The starting design is an antibody Fv set against a PqqD family protein from Herbiconiux. Every binding outcome here, like every structure, comes from computation rather than measurement.

Target: MTSYRIGPDVAWHRSDDDVAERIAVLDLAEIGAVPFVLEGSAAAIWIAVDEHGSDGADGVLTAVAERFGLEAAEVRDDVRAFLAELVERRLIESSAGPL

Starting design: VH: QVQLVQSGAEVKETGESLNISCKVSGNGFIYHWVSWVRQMPGNGLEWMGRILAVFGLINYRPSFQGHVTISADKSTSTAYLQWRSLKASDTAMYYCARGEDSDDEFYTTSNGLAIWGQGTMVTVSS VL: EIVMTQSPLTLPVTPGAPASISCRSSQSLVNSLGYTLLDWYLQKPGQSPQLLIYLVSKRASGVPDRFSGSGSGTDFTLKISRVEAEDVGVYYCMQSLTLRDFGQGTRLEIK

Binder residues are marked HC (heavy chain) or LC (light chain), and unmarked residues belong to the target. Numbering is sequential along each chain.

HC Tyr31 and HC Phe55 lie on the target's strands, while HC Phe106 rests on a helix. Between them, both chains hydrogen-bond to the target loop running from Glu30 to Val34. Each step modifies the working design, the best one so far.

## Step 1: HC 105, LC 31

Q: HC Glu105 grazes Phe36, Leu38, Glu39 and Ala42, and LC Asn31 grazes Glu30. What is your best estimate of how HC Glu105Val + LC Asn31His affects binding?

A: It weakens it greatly, by this estimate. The variant cannot be placed reliably, which such light contacts do not explain.

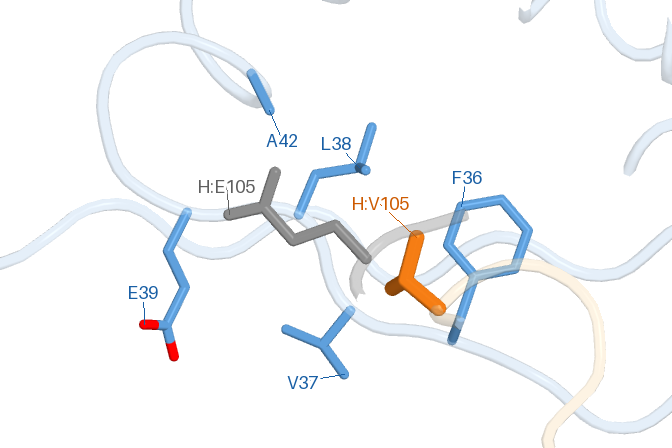
HC Glu105Val overlaid on the earlier pose near Phe36 and Leu38, with the old side chain gray, the new orange and the target blue. Throughout, dashed lines are the polar contacts of just the one model drawn; the description keeps to bonds found in a majority of the models.

## Step 2: HC 55 and 107

Q: HC Phe55 sits against Ala11, Trp12, His13, Ala24 and Leu26, while HC Tyr107 brushes Phe36 and Arg89. Does HC Phe55Arg + HC Tyr107Glu raise predicted binding?

A: It doesn't; it lowers it sharply, leaving no dependable pose. A charged arginine probably suits that largely nonpolar patch poorly.

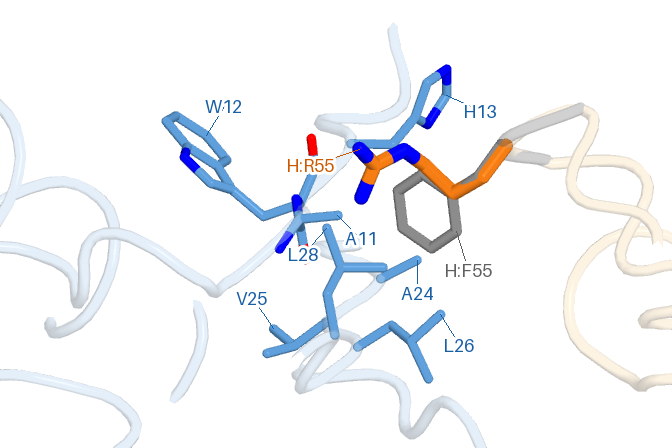
HC Phe55Arg overlaid on the earlier pose near Trp12, His13 and Leu26.

## Step 3: HC 57, LC 32 and 35

Q: HC Leu57 skims Leu26 and Leu28, LC Ser32 hydrogen-bonds to Glu30, and LC Tyr35 skims Arg89. Is predicted binding lower or higher after HC Leu57Gly + LC Ser32Asn + LC Tyr35Asn?

A: Much lower, and the placement is uncertain. Disturbing the serine's bond may matter, but two bulky side chains also disappear.

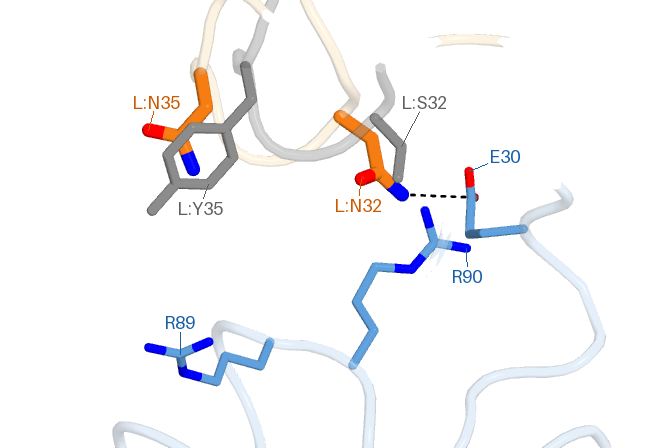
LC Ser32Asn and LC Tyr35Asn with Glu30, Arg89 and Arg90.

## Step 4: HC 54 and 108

Q: HC Val54 contacts His13. HC Thr108 leans on Phe36 and pairs backbones with Val34. Is HC Val54Gln + HC Thr108Val a weaker or stronger partner in the model?

A: Far weaker, it appears, with no convincing pose. Valine resembles threonine in shape, so the lost hydroxyl could matter, as could the longer, polar glutamine.

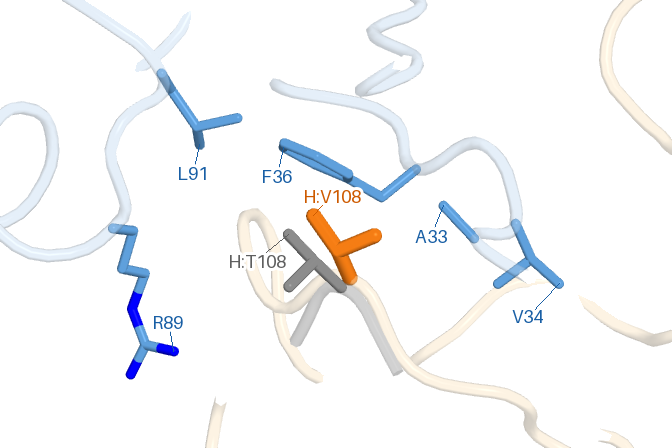
HC Thr108Val with Val34 and Phe36.

## Step 5: HC 33 and 108

Q: HC Trp33 covers Val34 and hydrogen-bonds to Ala33's backbone, near where HC Thr108 meets Val34 and Phe36. Does HC Trp33Leu + HC Thr108Leu tighten or loosen the modelled complex?

A: It loosens it severely, and no clear arrangement emerges. Leucine side chains cannot hydrogen-bond, a plausible drawback beside exposed target backbone.

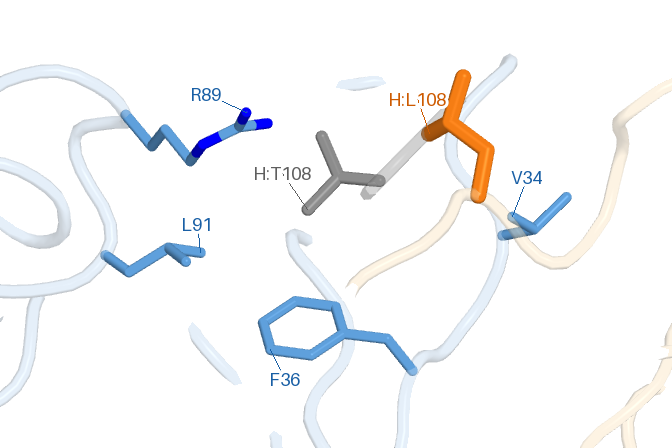
HC Thr108Leu overlaid on the earlier pose near Val34 and Phe36.

## Step 6: HC 33 and 55

Q: HC Trp33 holds Ala33 and Val34, and HC Phe55 covers the patch around Trp12. With HC Trp33Val + HC Phe55His, would predicted binding suffer?

A: Yes, badly, and the pose is unresolved. Both side chains shrink, likely giving up buried nonpolar surface.

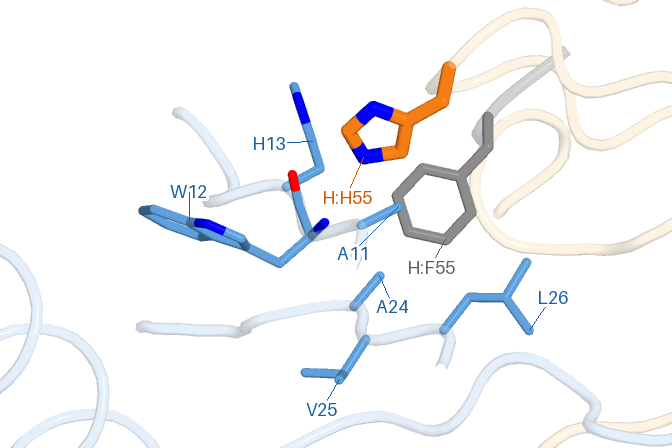
HC Phe55His with Trp12, His13, Ala24 and Leu26.

## Step 7: HC 50 and 57

Q: HC Arg50 hydrogen-bonds to Ile31's backbone, and HC Leu57 brushes Leu26 and Leu28. How would you estimate binding changes with HC Arg50Leu + HC Leu57Arg?

A: It weakens greatly, by this estimate, with no trustworthy placement. The swap removes a hydrogen-bond donor and puts charge beside two leucines, and either could hurt.

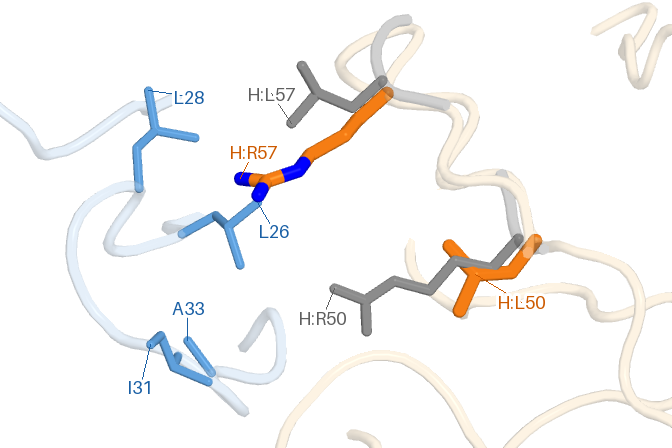
HC Arg50Leu and HC Leu57Arg with Leu26, Leu28 and Ile31.

## Step 8: LC 97 and 99

Q: LC Leu97 pairs backbones with Gly32, and LC Leu99 rests on Ile31. Does LC Leu97Ile + LC Leu99Phe raise computed binding?

A: It doesn't; binding is about flat, and the starting design stays. Both new residues only graze the loop, suggesting this edge tolerates different hydrophobic shapes.

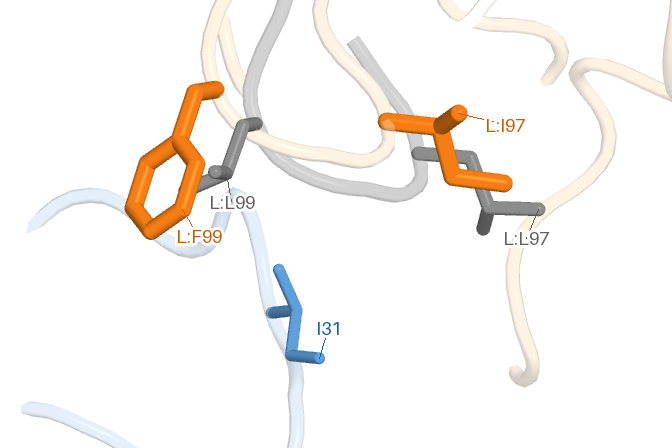
LC Leu97Ile and LC Leu99Phe with Ile31.

## Step 9: HC 31, LC 32

Q: HC Tyr31 lies against Arg22, Ala24 and Val37, and LC Ser32 bonds to Glu30. Is predicted binding lower or higher after HC Tyr31Phe + LC Ser32Glu?

A: Far lower, without a reliable pose. The new glutamate may repel Glu30, though the missing tyrosine hydroxyl could also count.

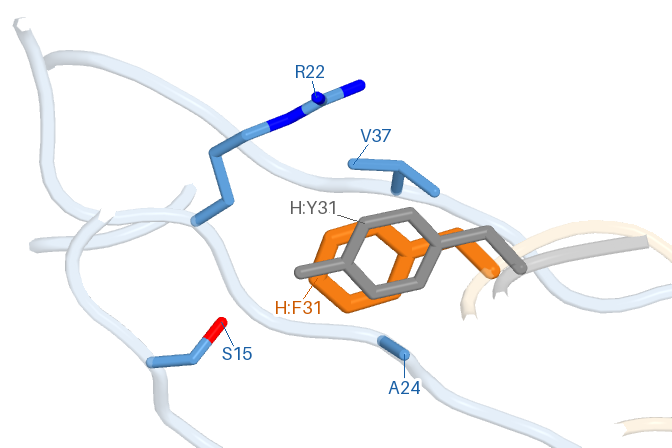
HC Tyr31Phe with Arg22, Ala24 and Val37.

## Step 10: HC 109, LC 33

Q: HC Thr109 just reaches Val34, and LC Leu33 just reaches Glu88 and Arg89. Is HC Thr109Val + LC Leu33Phe a weaker or stronger partner in the model?

A: Stronger, it appears, and it becomes the working design. LC Phe33 settles against Glu30, Arg89 and Arg90, LC Ser32 gains a hydrogen bond to Arg90, and HC Val109 grazes Gly32 and Val34. Aromatic rings pack well against arginine, a likely contribution here.

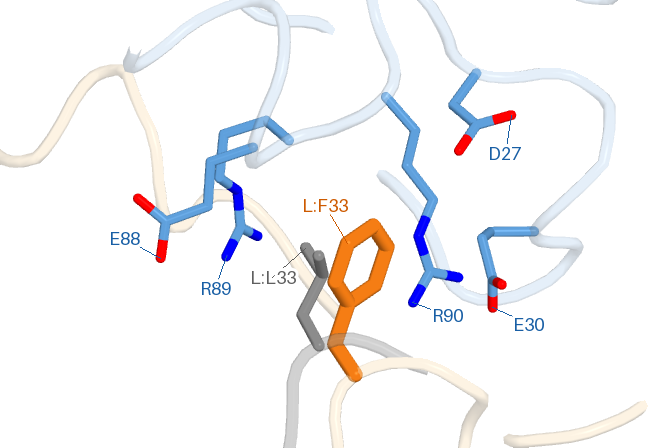
LC Leu33Phe with Glu30, Arg89 and Arg90.

## Step 11: HC 106 and 107, LC 98

Q: HC Phe106 contacts Phe82, Glu85 and Arg89, HC Tyr107 now leans on Arg89, and LC Thr98 skims Ile31. Does HC Phe106Leu + HC Tyr107Lys + LC Thr98Gly tighten or loosen the modelled complex?

A: It tightens it, and all three carry forward. HC Leu106 keeps the old contacts, including a backbone hydrogen bond to Arg89, and adds Phe36 and Leu86. The other two touch only lightly, while LC Leu97 regains its backbone bond to Gly32. Better seating may explain the gain, but no single substitution can claim it.

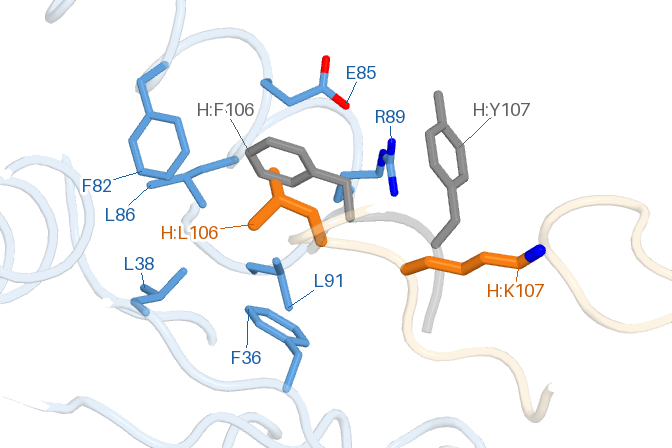
HC Phe106Leu and HC Tyr107Lys with Phe36, Phe82, Leu86 and Arg89.

## Step 12: HC 31, LC 33

Q: HC Tyr31 spans Arg22, Ala24 and Val37, and LC Phe33 lies on Arg89 and Arg90. With HC Tyr31Ser + LC Phe33Leu, would predicted binding suffer?

A: Yes, heavily. HC Ser31 merely brushes Pro35 and Val37, and LC Leu33 keeps only Arg89. Removing both rings probably leaves too little packing.

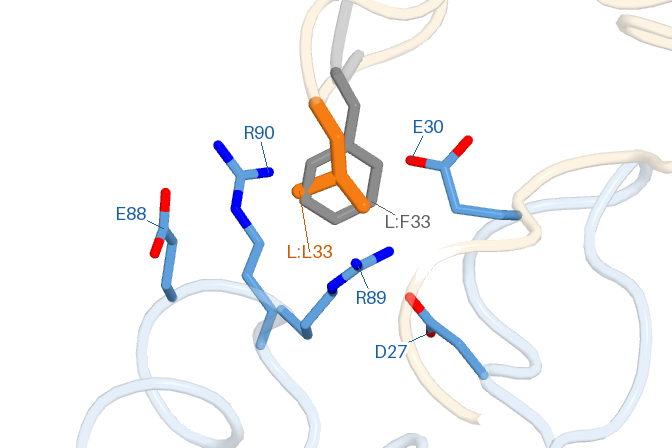
LC Phe33Leu with Arg89 and Arg90.

## Step 13: HC 31, LC 33 and 98

Q: HC Tyr31 covers Arg22, Ala24 and Val37, LC Phe33 meets Arg89 and Arg90, and LC Gly98 grazes Ile31. What is your estimate for HC Tyr31Trp + LC Phe33Gln + LC Gly98Thr?

A: Binding weakens greatly, by this estimate. HC Trp31 keeps its predecessor's contacts and adds His13, and LC Thr98 still grazes Ile31. However, LC Gln33 finds no lasting contact and LC Ser32 loses a backbone bond to Arg90, so the light chain may be the problem.

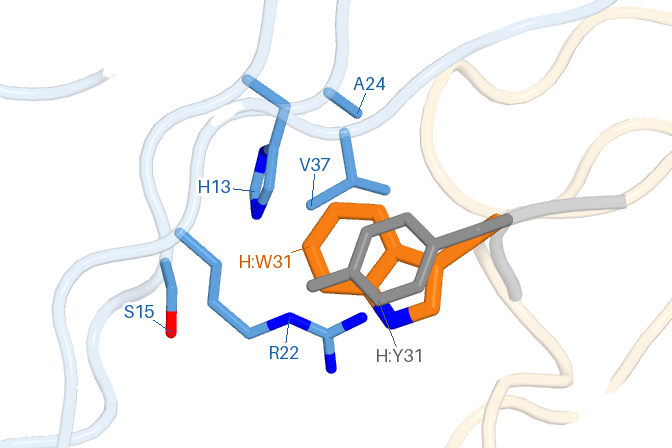
HC Tyr31Trp with His13, Arg22, Ala24 and Val37.

## Step 14: HC 110, LC 99

Q: HC Ser110 brushes Val34, and LC Leu99 now only brushes Ile31. Does HC Ser110Tyr + LC Leu99Phe raise computed binding?

A: It doesn't; it lowers it. LC Phe99 presses on Ile31 and HC Tyr110 skims Glu30 and Gly32, but the backbone bonds from HC Thr108 to Val34 and LC Leu97 to Gly32 vanish. Crowding by tyrosine is plausible, since the phenylalanine was tolerated in step 8.

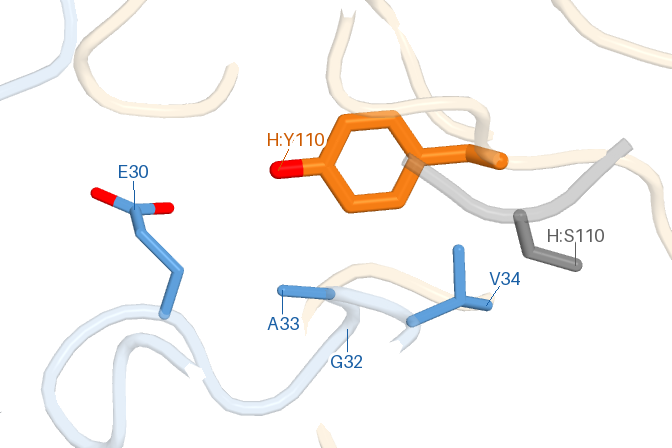
HC Ser110Tyr with Glu30, Gly32 and Val34.

## Step 15: HC 105 and 106, LC 33

Q: HC Glu105 grazes Phe36, HC Leu106 nestles between Phe36 and the helix, and LC Phe33 meets Arg89 and Arg90. Is predicted binding lower or higher after HC Glu105Arg + HC Leu106Phe + LC Phe33Asp?

A: Neither; it is essentially the same, and the working design stands. HC Arg105 reaches Phe82, and HC Phe106 matches the leucine's contacts. LC Asp33 forms a salt bridge with Arg90, perhaps offsetting the missing ring and LC Ser32's lost backbone bond to Arg90.

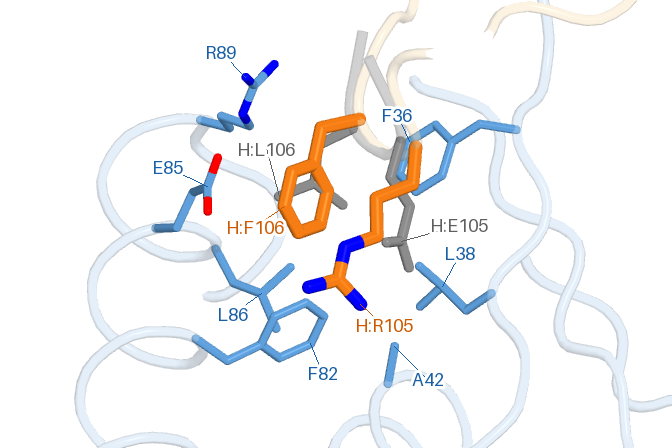
HC Glu105Arg and HC Leu106Phe with Phe36, Phe82 and Arg89.

## Step 16: HC 31, LC 98 and 99

Q: HC Tyr31 rests on Arg22, Ala24 and Val37, while LC Gly98 and LC Leu99 skim Ile31. Is HC Tyr31Leu + LC Gly98Val + LC Leu99Ile a weaker or stronger partner in the model?

A: Much weaker, it appears. HC Leu31 misses Arg22 and only grazes Ala24, Pro35 and Val37, while the light-chain pair still skims Ile31. Lost aromatic packing is a likely cause, although replacing glycine could also strain its loop.

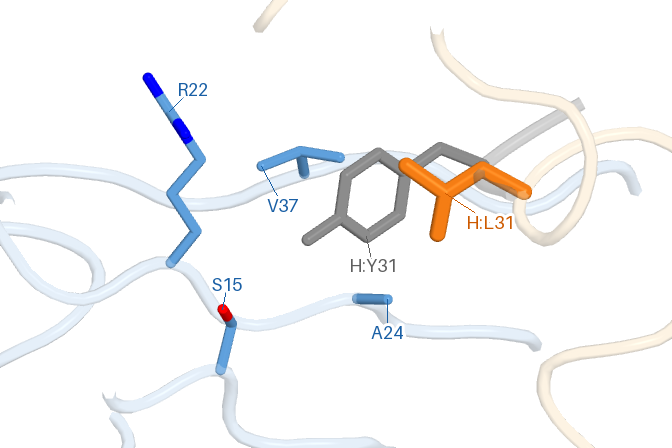
HC Tyr31Leu with Arg22, Ala24 and Val37.

## Step 17: HC 55, LC 32

Q: HC Phe55 covers the Trp12 patch, and LC Ser32 hydrogen-bonds to Glu30 and Arg90. Does HC Phe55Ser + LC Ser32Lys tighten or loosen the modelled complex?

A: It loosens it drastically, and no credible pose remains. Serine probably leaves the patch bare, and lysine may be too long to fit.

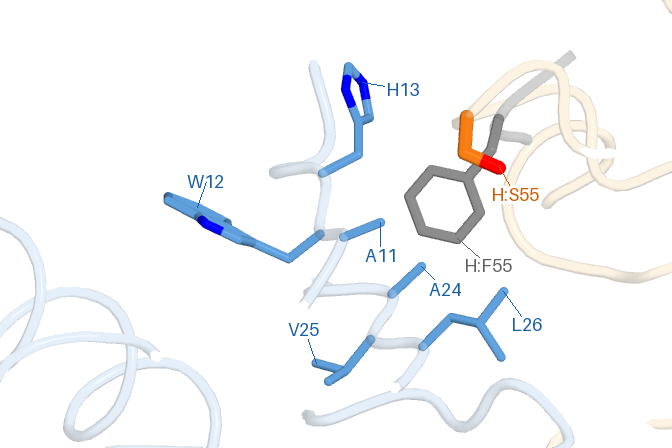
HC Phe55Ser with Trp12, His13, Ala24 and Leu26.

## Step 18: HC 28 and 57

Q: HC Gly28 has no consistent contact, and HC Leu57 brushes Leu26 and Leu28. With HC Gly28Asn + HC Leu57Ile, would predicted binding suffer?

A: No, it would actually improve, and both are kept. HC Asn28 hydrogen-bonds to Arg22, HC Ile57 keeps the same light contacts, and LC Arg100 gains a bond to Gly32's backbone. The added hydrogen bonds plausibly account for the gain.

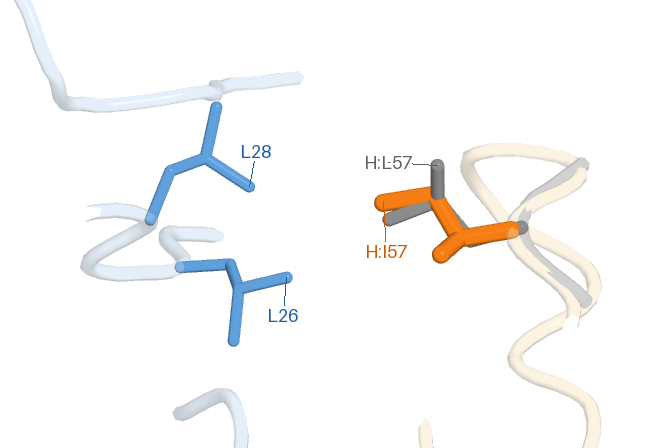
HC Leu57Ile with Leu26 and Leu28.

## What this target wants

The best design combines the substitutions from steps 10, 11 and 18. It is predicted to bind far better than the start, with a confidently modelled interface.

Final design: VH: QVQLVQSGAEVKETGESLNISCKVSGNNFIYHWVSWVRQMPGNGLEWMGRILAVFGIINYRPSFQGHVTISADKSTSTAYLQWRSLKASDTAMYYCARGEDSDDELKTVSNGLAIWGQGTMVTVSS VL: EIVMTQSPLTLPVTPGAPASISCRSSQSLVNSFGYTLLDWYLQKPGQSPQLLIYLVSKRASGVPDRFSGSGSGTDFTLKISRVEAEDVGVYYCMQSLGLRDFGQGTRLEIK

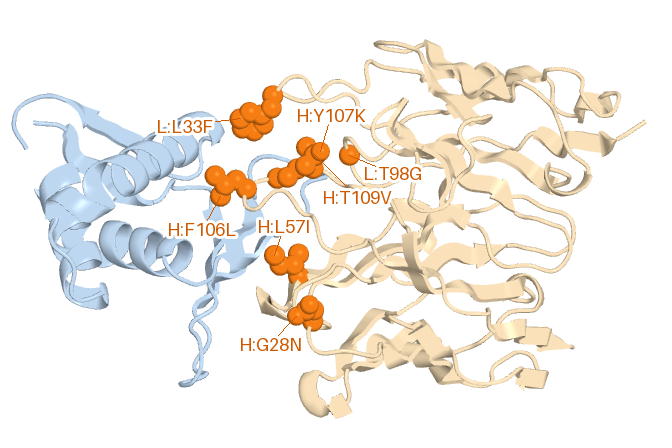
The final complex, with the target pale blue, the binder pale orange and side chains that differ from the start as orange spheres.

Substitutions always came in groups, so preferences at single positions are inferences. On the target's strands, the predictions favor aromatic cover from HC Tyr31 and HC Phe55, with HC Asn28 bonding to Arg22. Against the helix, they favor a hydrophobic residue at HC 106, either leucine or phenylalanine. Near Arg89 and Arg90, they favor phenylalanine at LC 33, with aspartate a possible alternative, and a small serine at LC 32.

Along the target loop from Ile31 to Val34, the predictions favor preserving the hydrogen bonds that HC Trp33, HC Arg50, HC Thr108, LC Leu97 and LC Arg100 make to its backbone. They argue against small or aliphatic residues at HC 31, polar ones at HC 55, larger ones at LC 32 and bulk at HC 110.